The target was alpha-aspartyl dipeptidase (Peptidase E) from Vagococcus. Its binding site combined strands near the C-terminus, neighbouring loops and a helix near the N-terminus, and the binder was a 120-residue nanobody. All structures and outcomes described here were predicted by computation, and none was measured.

Target sequence: MKQLFLCSSFQDSYQKLENFSTNKLTGSQVAFFNTASQVEEYSEYVDQSFNLLKELGMIPFVVNIESTTLEEVIVSADIIFVAGGNTFYLLQELRKSNADQLIINHINKGKLYIGESAGSVIMSPDINYIQCMDEPEKAPNLKRTDGLHVINTYPVPHAETDYLGEAALKIQDIYQDRLELVILRDDDVMIYSDVSPLEP

Starting nanobody: QVQLQESGGGLVQAGGSLRLSCAASGSTSGLNVMGWYRQAPGKEREFVAGILRDGITLYADSVKGRFTISRDNDTVYLQMNSLKPEDTAVYYCAATRGNYIISGSSWDYWGQGTQVTVSS

Folding the sequences together gives this model.
Amino acid sequence: MKQLFLCSSFQDSYQKLENFSTNKLTGSQVAFFNTASQVEEYSEYVDQSFNLLKELGMIPFVVNIESTTLEEVIVSADIIFVAGGNTFYLLQELRKSNADQLIINHINKGKLYIGESAGSVIMSPDINYIQCMDEPEKAPNLKRTDGLHVINTYPVPHAETDYLGEAALKIQDIYQDRLELVILRDDDVMIYSDVSPLEP
Amino acid sequence: QVQLQESGGGLVQAGGSLRLSCAASGSTSGLNVMGWYRQAPGKEREFVAGILRDGITLYADSVKGRFTISRDNDTVYLQMNSLKPEDTAVYYCAATRGNYIISGSSWDYWGQGTQVTVSS
């Protein structure tokens, strides 16, 4: 059983994490991926998300995606958090390091995944739809845009905001008849659970 | 085609309790998510609570600790305790075949609504 907390802006939705969980999150070790923001001009929200995890009583640590101990670090974590930024760059770097498969395996073991913006989008079957918001050219070595495909829907973050609301509307105009879009305002969350369709 | 029928609304004094029910009928296989929204006069419809078939729940901050959502197959319930005048609204049952709860309004099916009035 998979447990996903997918949001647009963690600073605007983090309190809903307690509303989602029936257990306290205090003391949980959180593998924190700031990868998506490394090619972004503005990344202050990443530090804020890290601090909000601490305010909730969790113990986040920033993952070095190039480390030779990456697998051991991810496997030992209780929770994975993937911060926002450029989704194409995030996918490129996760594939390069094989962190994409490590994250999928961690989720498949029933561990909580928290995604913010790009961290939510990356869970979709394919990320190409997000190019109205994120620049594919920041990921020049990315050959395919297949997402991690943990979900069958396509999150559209930052809906109705002054800074990306127009891009969110453009995505809807282009894709709403072809893809199952999930529209997320900055204070919205998507709580996903994998309910097997194979049971009669 | 899915039909949702709410019941259990009414008038109650502040501090009181009500239990809402919503029964789904029709093509209900695969209704993985059920939930409740409410709309007060002159306000936008707002999320109250949602529940997945496997029992995972999400609550709006304004009702946490006072309201409890529960589900038995294709019937969803909302136990509302410690009611306040600001809880006065039409309460709508909602359902979808998706595998997720969202606090936004992307639900496939909606009920007709049931009035809850909390007097001071």

Residues were numbered sequentially along each chain, without an antibody scheme. At the start, the binder's CDR3 paired like an extra strand with the target, making backbone hydrogen bonds from Asn99, Ile101 and Ser103 to target Ser193, Ile191 and Val189, respectively. CDR2 lay against this strand and target Asn19 and Phe20 in the helix. All swaps were made in the binder.

## Mutant 1

Computation for Ile56 to Val, Asn99 to Glu and Asp108 to Ala gave weaker binding than for the starting design. Ile56 had rested on target Phe20 and Asn99 on target Tyr192, while Asp108 had no steady contact. The mutant could not be placed reliably on the target, so no single swap could be blamed.

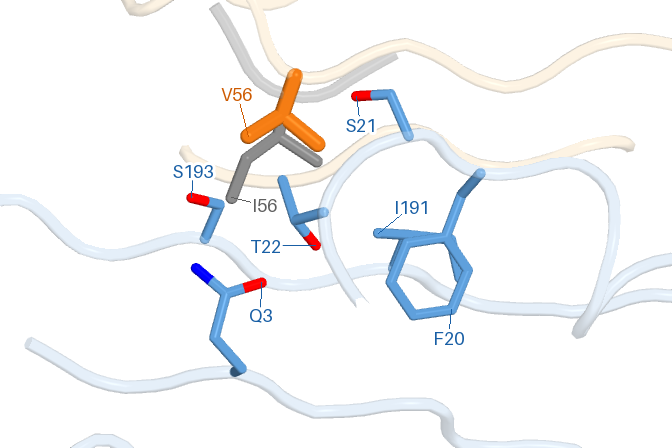
Ile56 to Val is shown near target Phe20, Ile191 and Ser193, with the old side chain gray, the new one orange and target residues blue. Throughout, dashed lines are the polar contacts of just the one model drawn; the description keeps to bonds found in a majority of the models.

## Mutant 2

Introducing Leu52 to Phe, Asn99 to Glu and Ser106 to Gln was predicted to lower binding greatly relative to the start. Leu52 had leaned on target Ser193, the backbone partner of Asn99, and Ser106 had no stable partner. No dependable complex emerged, leaving the cause unresolved.

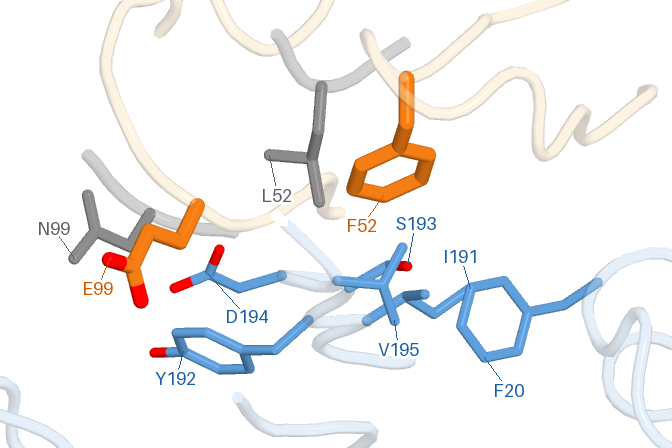
Asn99 to Glu and Leu52 to Phe are shown near target Ile191, Tyr192 and Ser193.

## Mutant 3

Swapped into the starting design, Leu58 to Ile severely impaired predicted binding. Leu58, in CDR2, had bridged target Asn19 in the helix and Val189 and Ile191 in the strand, whereas the mutant's placement was uncertain. Isoleucine is the same size but branches closer to the backbone, which suggested that shape mattered here.

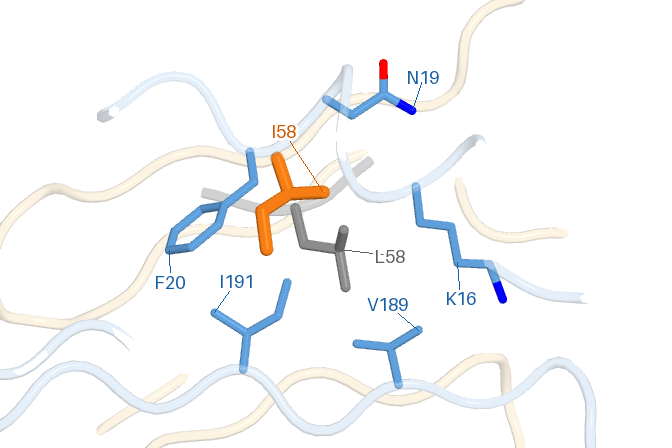
Leu58 to Ile is shown near target Asn19, Val189 and Ile191.

## Mutant 4

Computationally, the binder carrying Asn99 to Glu, Ser103 to Thr and Ser106 to Gln bound more favorably than the start and became the best design so far. Glu99 hydrogen-bonded to target Tyr192 but lost the backbone bond to Ser193. Thr103 kept the bonds to target Asp188 and Val189, added another to the Val189 backbone and reached Lys16. The longer Gln106 lay against target Val182 and Ile183 and hydrogen-bonded to the backbone of Leu181 and Ile183.

Elsewhere, binder Glu44 gained a salt bridge with target Arg185, while binder Tyr100 and Ile102 left target Val182 and Leu184, respectively. The added polar contacts plausibly outweighed the losses, although no swap was tested alone.

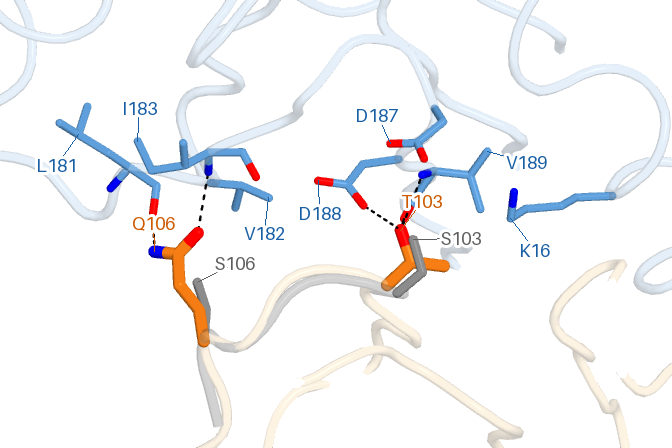
Ser103 to Thr and Ser106 to Gln are shown near target Lys16, Leu181, Ile183, Asp188 and Val189.

## Mutant 5

For Ile56 to Val and Tyr59 to Lys, computed binding was tighter than for mutant 4, and both CDR2 swaps were carried forward. The smaller Val56 still met target Phe20 and also touched Ser193. Tyr59 had contacted target Asn19 and bonded to it through its own backbone, whereas Lys59 only grazed it. These mixed changes did not clearly explain the gain.

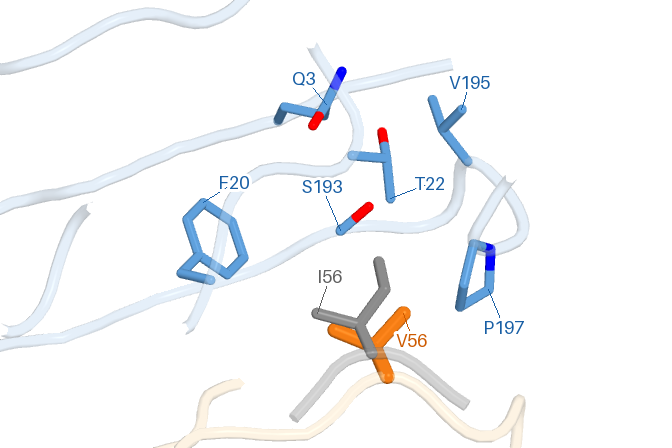
Ile56 to Val is shown near target Phe20, Ser193 and Pro197.

## Mutant 6

Introducing Leu58 to Phe was predicted to lower binding sharply relative to mutant 5. Leucine had contacted target Lys16 and Ile191, and the ring added Asn19 and Phe20. However, binder Asp61 and Thr103 lost their contacts with target Gln15 and Lys16, respectively. Despite other gains in CDR3, the bulkier residue may have disturbed how the binder sat against the helix.

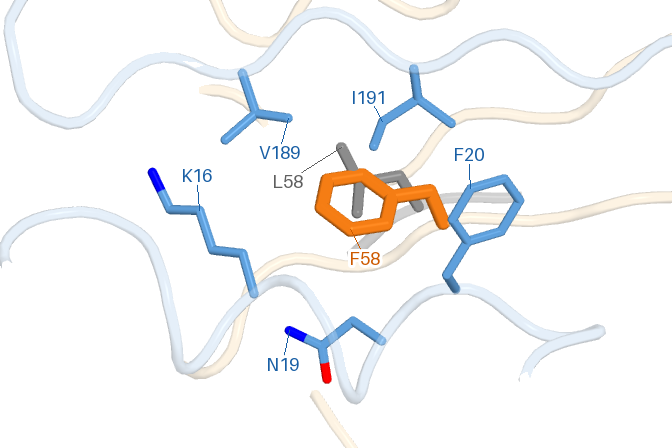
Leu58 to Phe is shown near target Lys16, Asn19, Phe20 and Ile191.

## Mutant 7

Swapped into the best design so far, Ile101 to Tyr, Ile102 to Val and Gly104 to His greatly impaired modelled binding. Ile101 and Gly104 had bonded through their backbones to target Ile191 and Asp188, and Ile102 had touched target Val182. No reliable arrangement was found. Two larger side chains may have disrupted the strand pairing, but their effects were not separated.

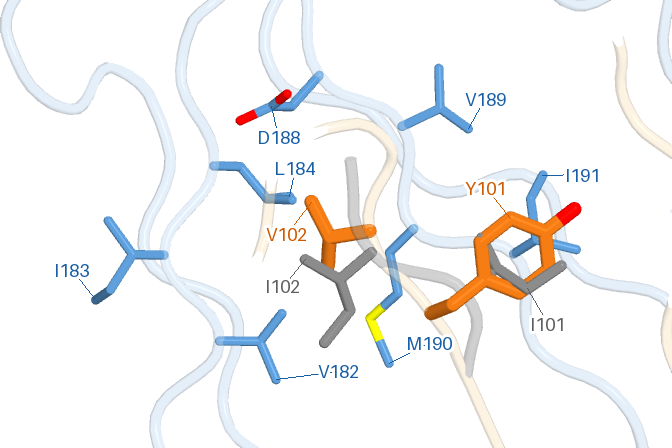
Ile101 to Tyr and Ile102 to Val are shown near target Val182, Met190 and Ile191.

## Mutant 8

Computationally, the binder carrying Leu58 to Phe and Ile101 to Val bound far less favorably than mutant 5. Both original residues had engaged target Ile191, and the new contacts could not be assigned with confidence. Phe58 had already been damaging alone, so little could be concluded about Val101.

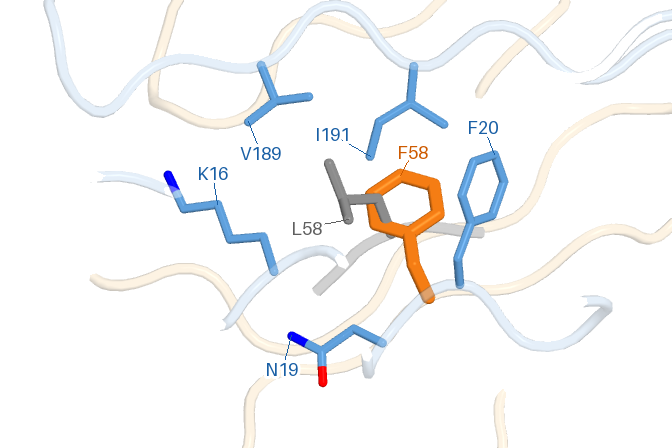
Leu58 to Phe is shown near target Lys16, Phe20, Val189 and Ile191.

## Mutant 9

Computation for Ile101 to Leu gave tighter binding than for mutant 5, making this the best design so far. Leu101 preserved the backbone bond to target Ile191 and now also packed against that residue. Binder Leu58 gained contact with target Phe20, binder Ile102 with target Met190, and binder Tyr100 bonded to the backbone of target Asn152. Moving the side-chain branch outward probably improved the hydrophobic fit and let neighbouring residues settle.

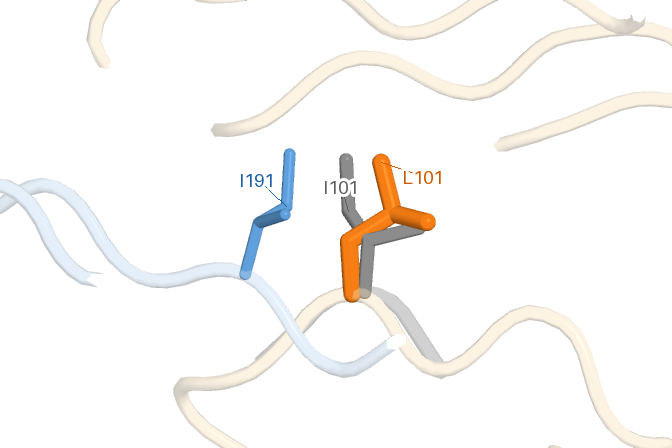
Ile101 to Leu is shown beside target Ile191.

## Mutant 10

Introducing Asp54 to Asn and Ile102 to Val was predicted to raise binding over mutant 9, and both swaps were kept. Asp54, in CDR2, had only skimmed target residues 193 to 197, whereas Asn54, whose amide can donate a hydrogen bond, engaged the backbone of target Ser193. Val102 retained the contacts with target Val182 and Met190, and binder Val56 reached target Pro197. The new bond was a plausible contributor, though its effect was not isolated.

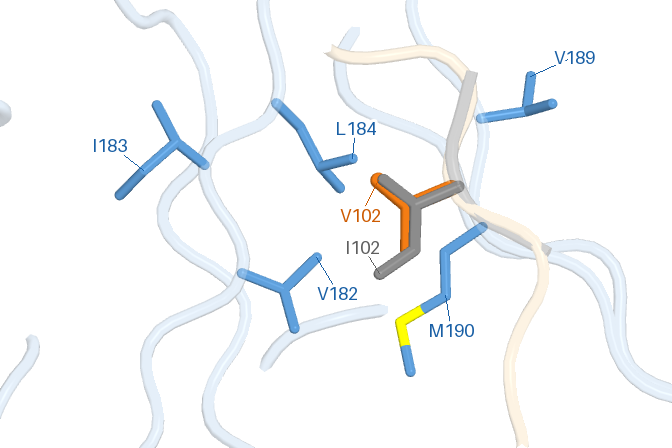
Ile102 to Val is shown near target Val182 and Met190.

## Mutant 11

Swapped into the best design so far, Leu31 to Ile and Leu52 to Phe impaired predicted binding. Position 31, in CDR1, made no lasting contact in either form. Phe52 kept the contact with target Ser193 and added Ile191, but binder Leu58 lost its hold on that isoleucine, and binder Tyr100 shifted from target Ile151 and Asn152 toward Glu180 and Val182. The ring may have competed with existing packing.

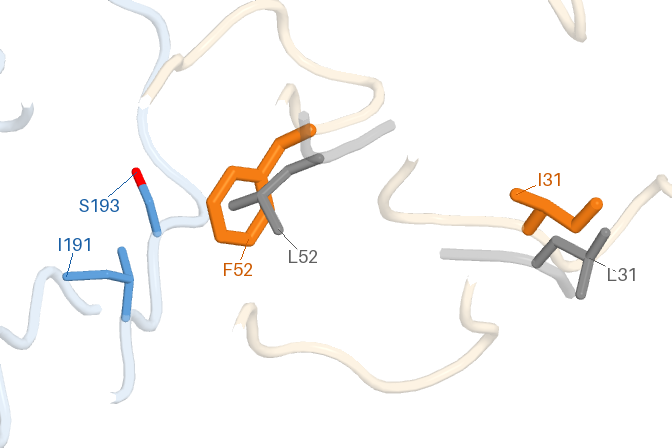
Leu52 to Phe and Leu31 to Ile are shown with target Ile191 and Ser193.

## Mutant 12

Computationally, the binder carrying Tyr100 to Met and Val102 to Phe bound much less favorably than mutant 10. Met100 kept contact with target Ile151, Met190 and Tyr192 and added Ile191, but lost Thr153 and the bond to the Asn152 backbone. Phe102 reached only the partners valine already had. Either the missing hydroxyl or the added bulk could have been responsible.

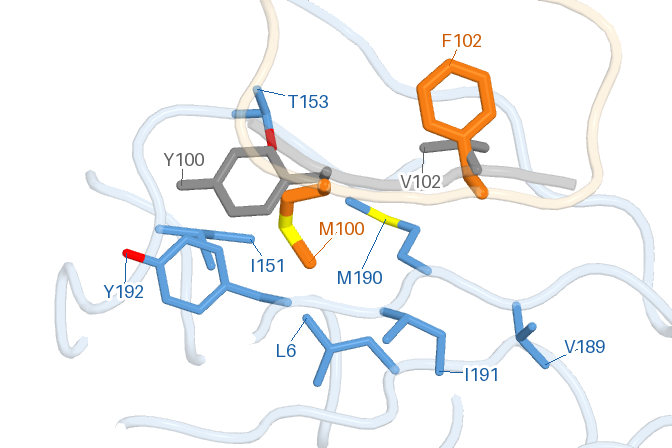
Tyr100 to Met and Val102 to Phe are shown near target Ile151, Thr153, Met190 and Tyr192.

## Mutant 13

For Leu101 to Tyr and Val102 to Ile, computed binding was far weaker than for mutant 10. The original pair had covered target Ile191, Val182 and Met190, while the mutant had no trustworthy binding geometry. Because Ile102 had been accommodated earlier, Tyr101, also present in mutant 7, was the likelier cause.

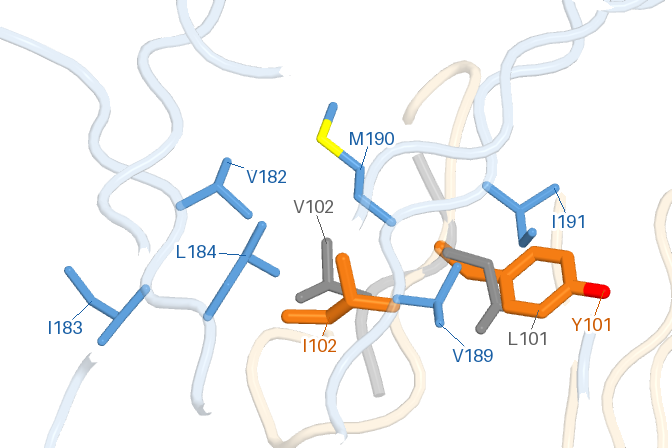
Leu101 to Tyr and Val102 to Ile are shown near target Val182, Met190 and Ile191.

## Mutant 14

Introducing Gly55 to Ala, Tyr100 to His and Val102 to Tyr was predicted to lower binding greatly relative to mutant 10. Position 55 stayed at the fringe of the interface. The shorter His100 lost the links to target Thr153 and Asn152, and Tyr102 gained nothing beyond target Val182 and Met190. As in mutant 12, lost reach and added bulk could not be told apart.

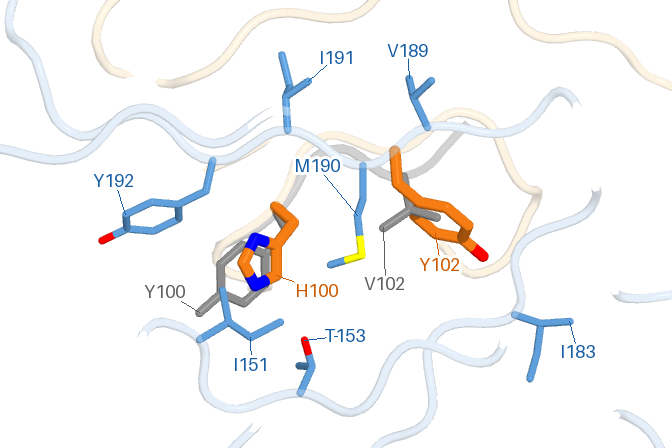
Tyr100 to His and Val102 to Tyr are shown near target Ile151, Thr153, Met190 and Tyr192.

## Mutant 15

Swapped into the best design so far, Thr57 to Pro and Thr103 to Ser impaired modelled binding. Position 57 only brushed the target either way. Ser103 kept its hydrogen bonds but lost contact with target Lys16, which gained a salt bridge with binder Asp61. Binder Glu44 and Gln106 also lost their links to target Arg185 and Leu181, respectively. The missing methyl group or proline's constrained backbone may have shifted the interface.

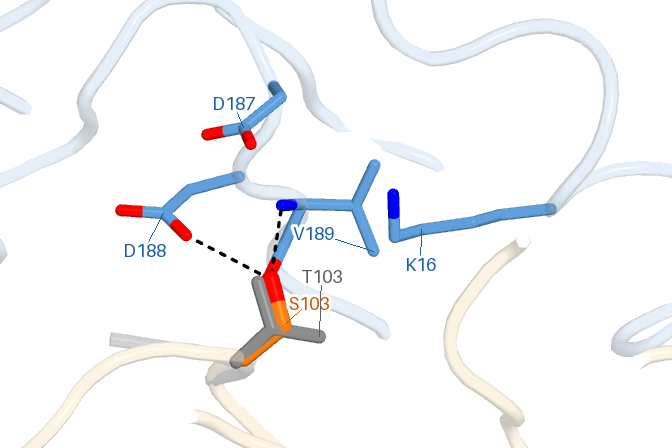
Thr103 to Ser is shown near target Lys16, Asp188 and Val189.

## Final design and preferences of the site

Mutant 10 was the best overall, with a confidently modelled interface and far better predicted binding than the start. It carried Asp54 to Asn, Ile56 to Val, Tyr59 to Lys, Asn99 to Glu, Ile101 to Leu, Ile102 to Val, Ser103 to Thr and Ser106 to Gln.

Final sequence: QVQLQESGGGLVQAGGSLRLSCAASGSTSGLNVMGWYRQAPGKEREFVAGILRNGVTLKADSVKGRFTISRDNDTVYLQMNSLKPEDTAVYYCAATRGEYLVTGSQWDYWGQGTQVTVSS

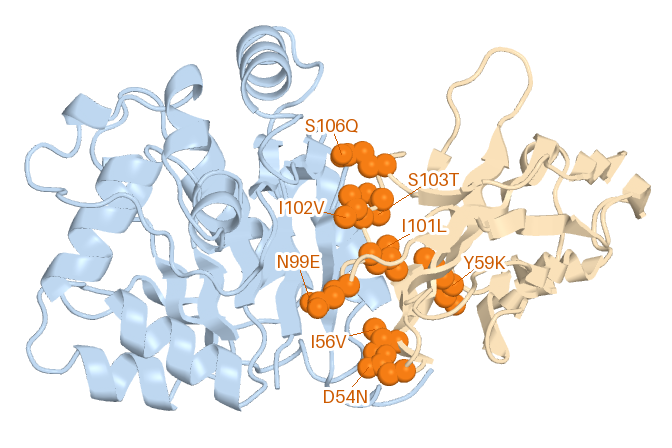
The final complex is shown with the target pale blue, the binder pale orange and side chains that differ from the start as orange spheres.

The predictions favored a CDR3 paired along target Val189 to Ile191, with leucine at binder position 101 and a compact aliphatic residue at 102. Binder Tyr100 supplied both a ring against target Met190 and Tyr192 and a hydrogen bond to the Asn152 backbone. Binder Glu99, Thr103 and Gln106 were favored as a group, the last two bonding to exposed target backbone. In CDR2, the preferred set was Leu58 between the target's helix and strand, modest hydrophobic residues at 52 and 56, a neutral hydrogen-bond donor at 54, and Lys59, which arrived with Val56.

The predictions disfavored isoleucine or phenylalanine at binder position 58. They also disfavored every combination that replaced Tyr100 or put an aromatic ring at 52, 101 or 102, even where the larger side chain touched more of the target.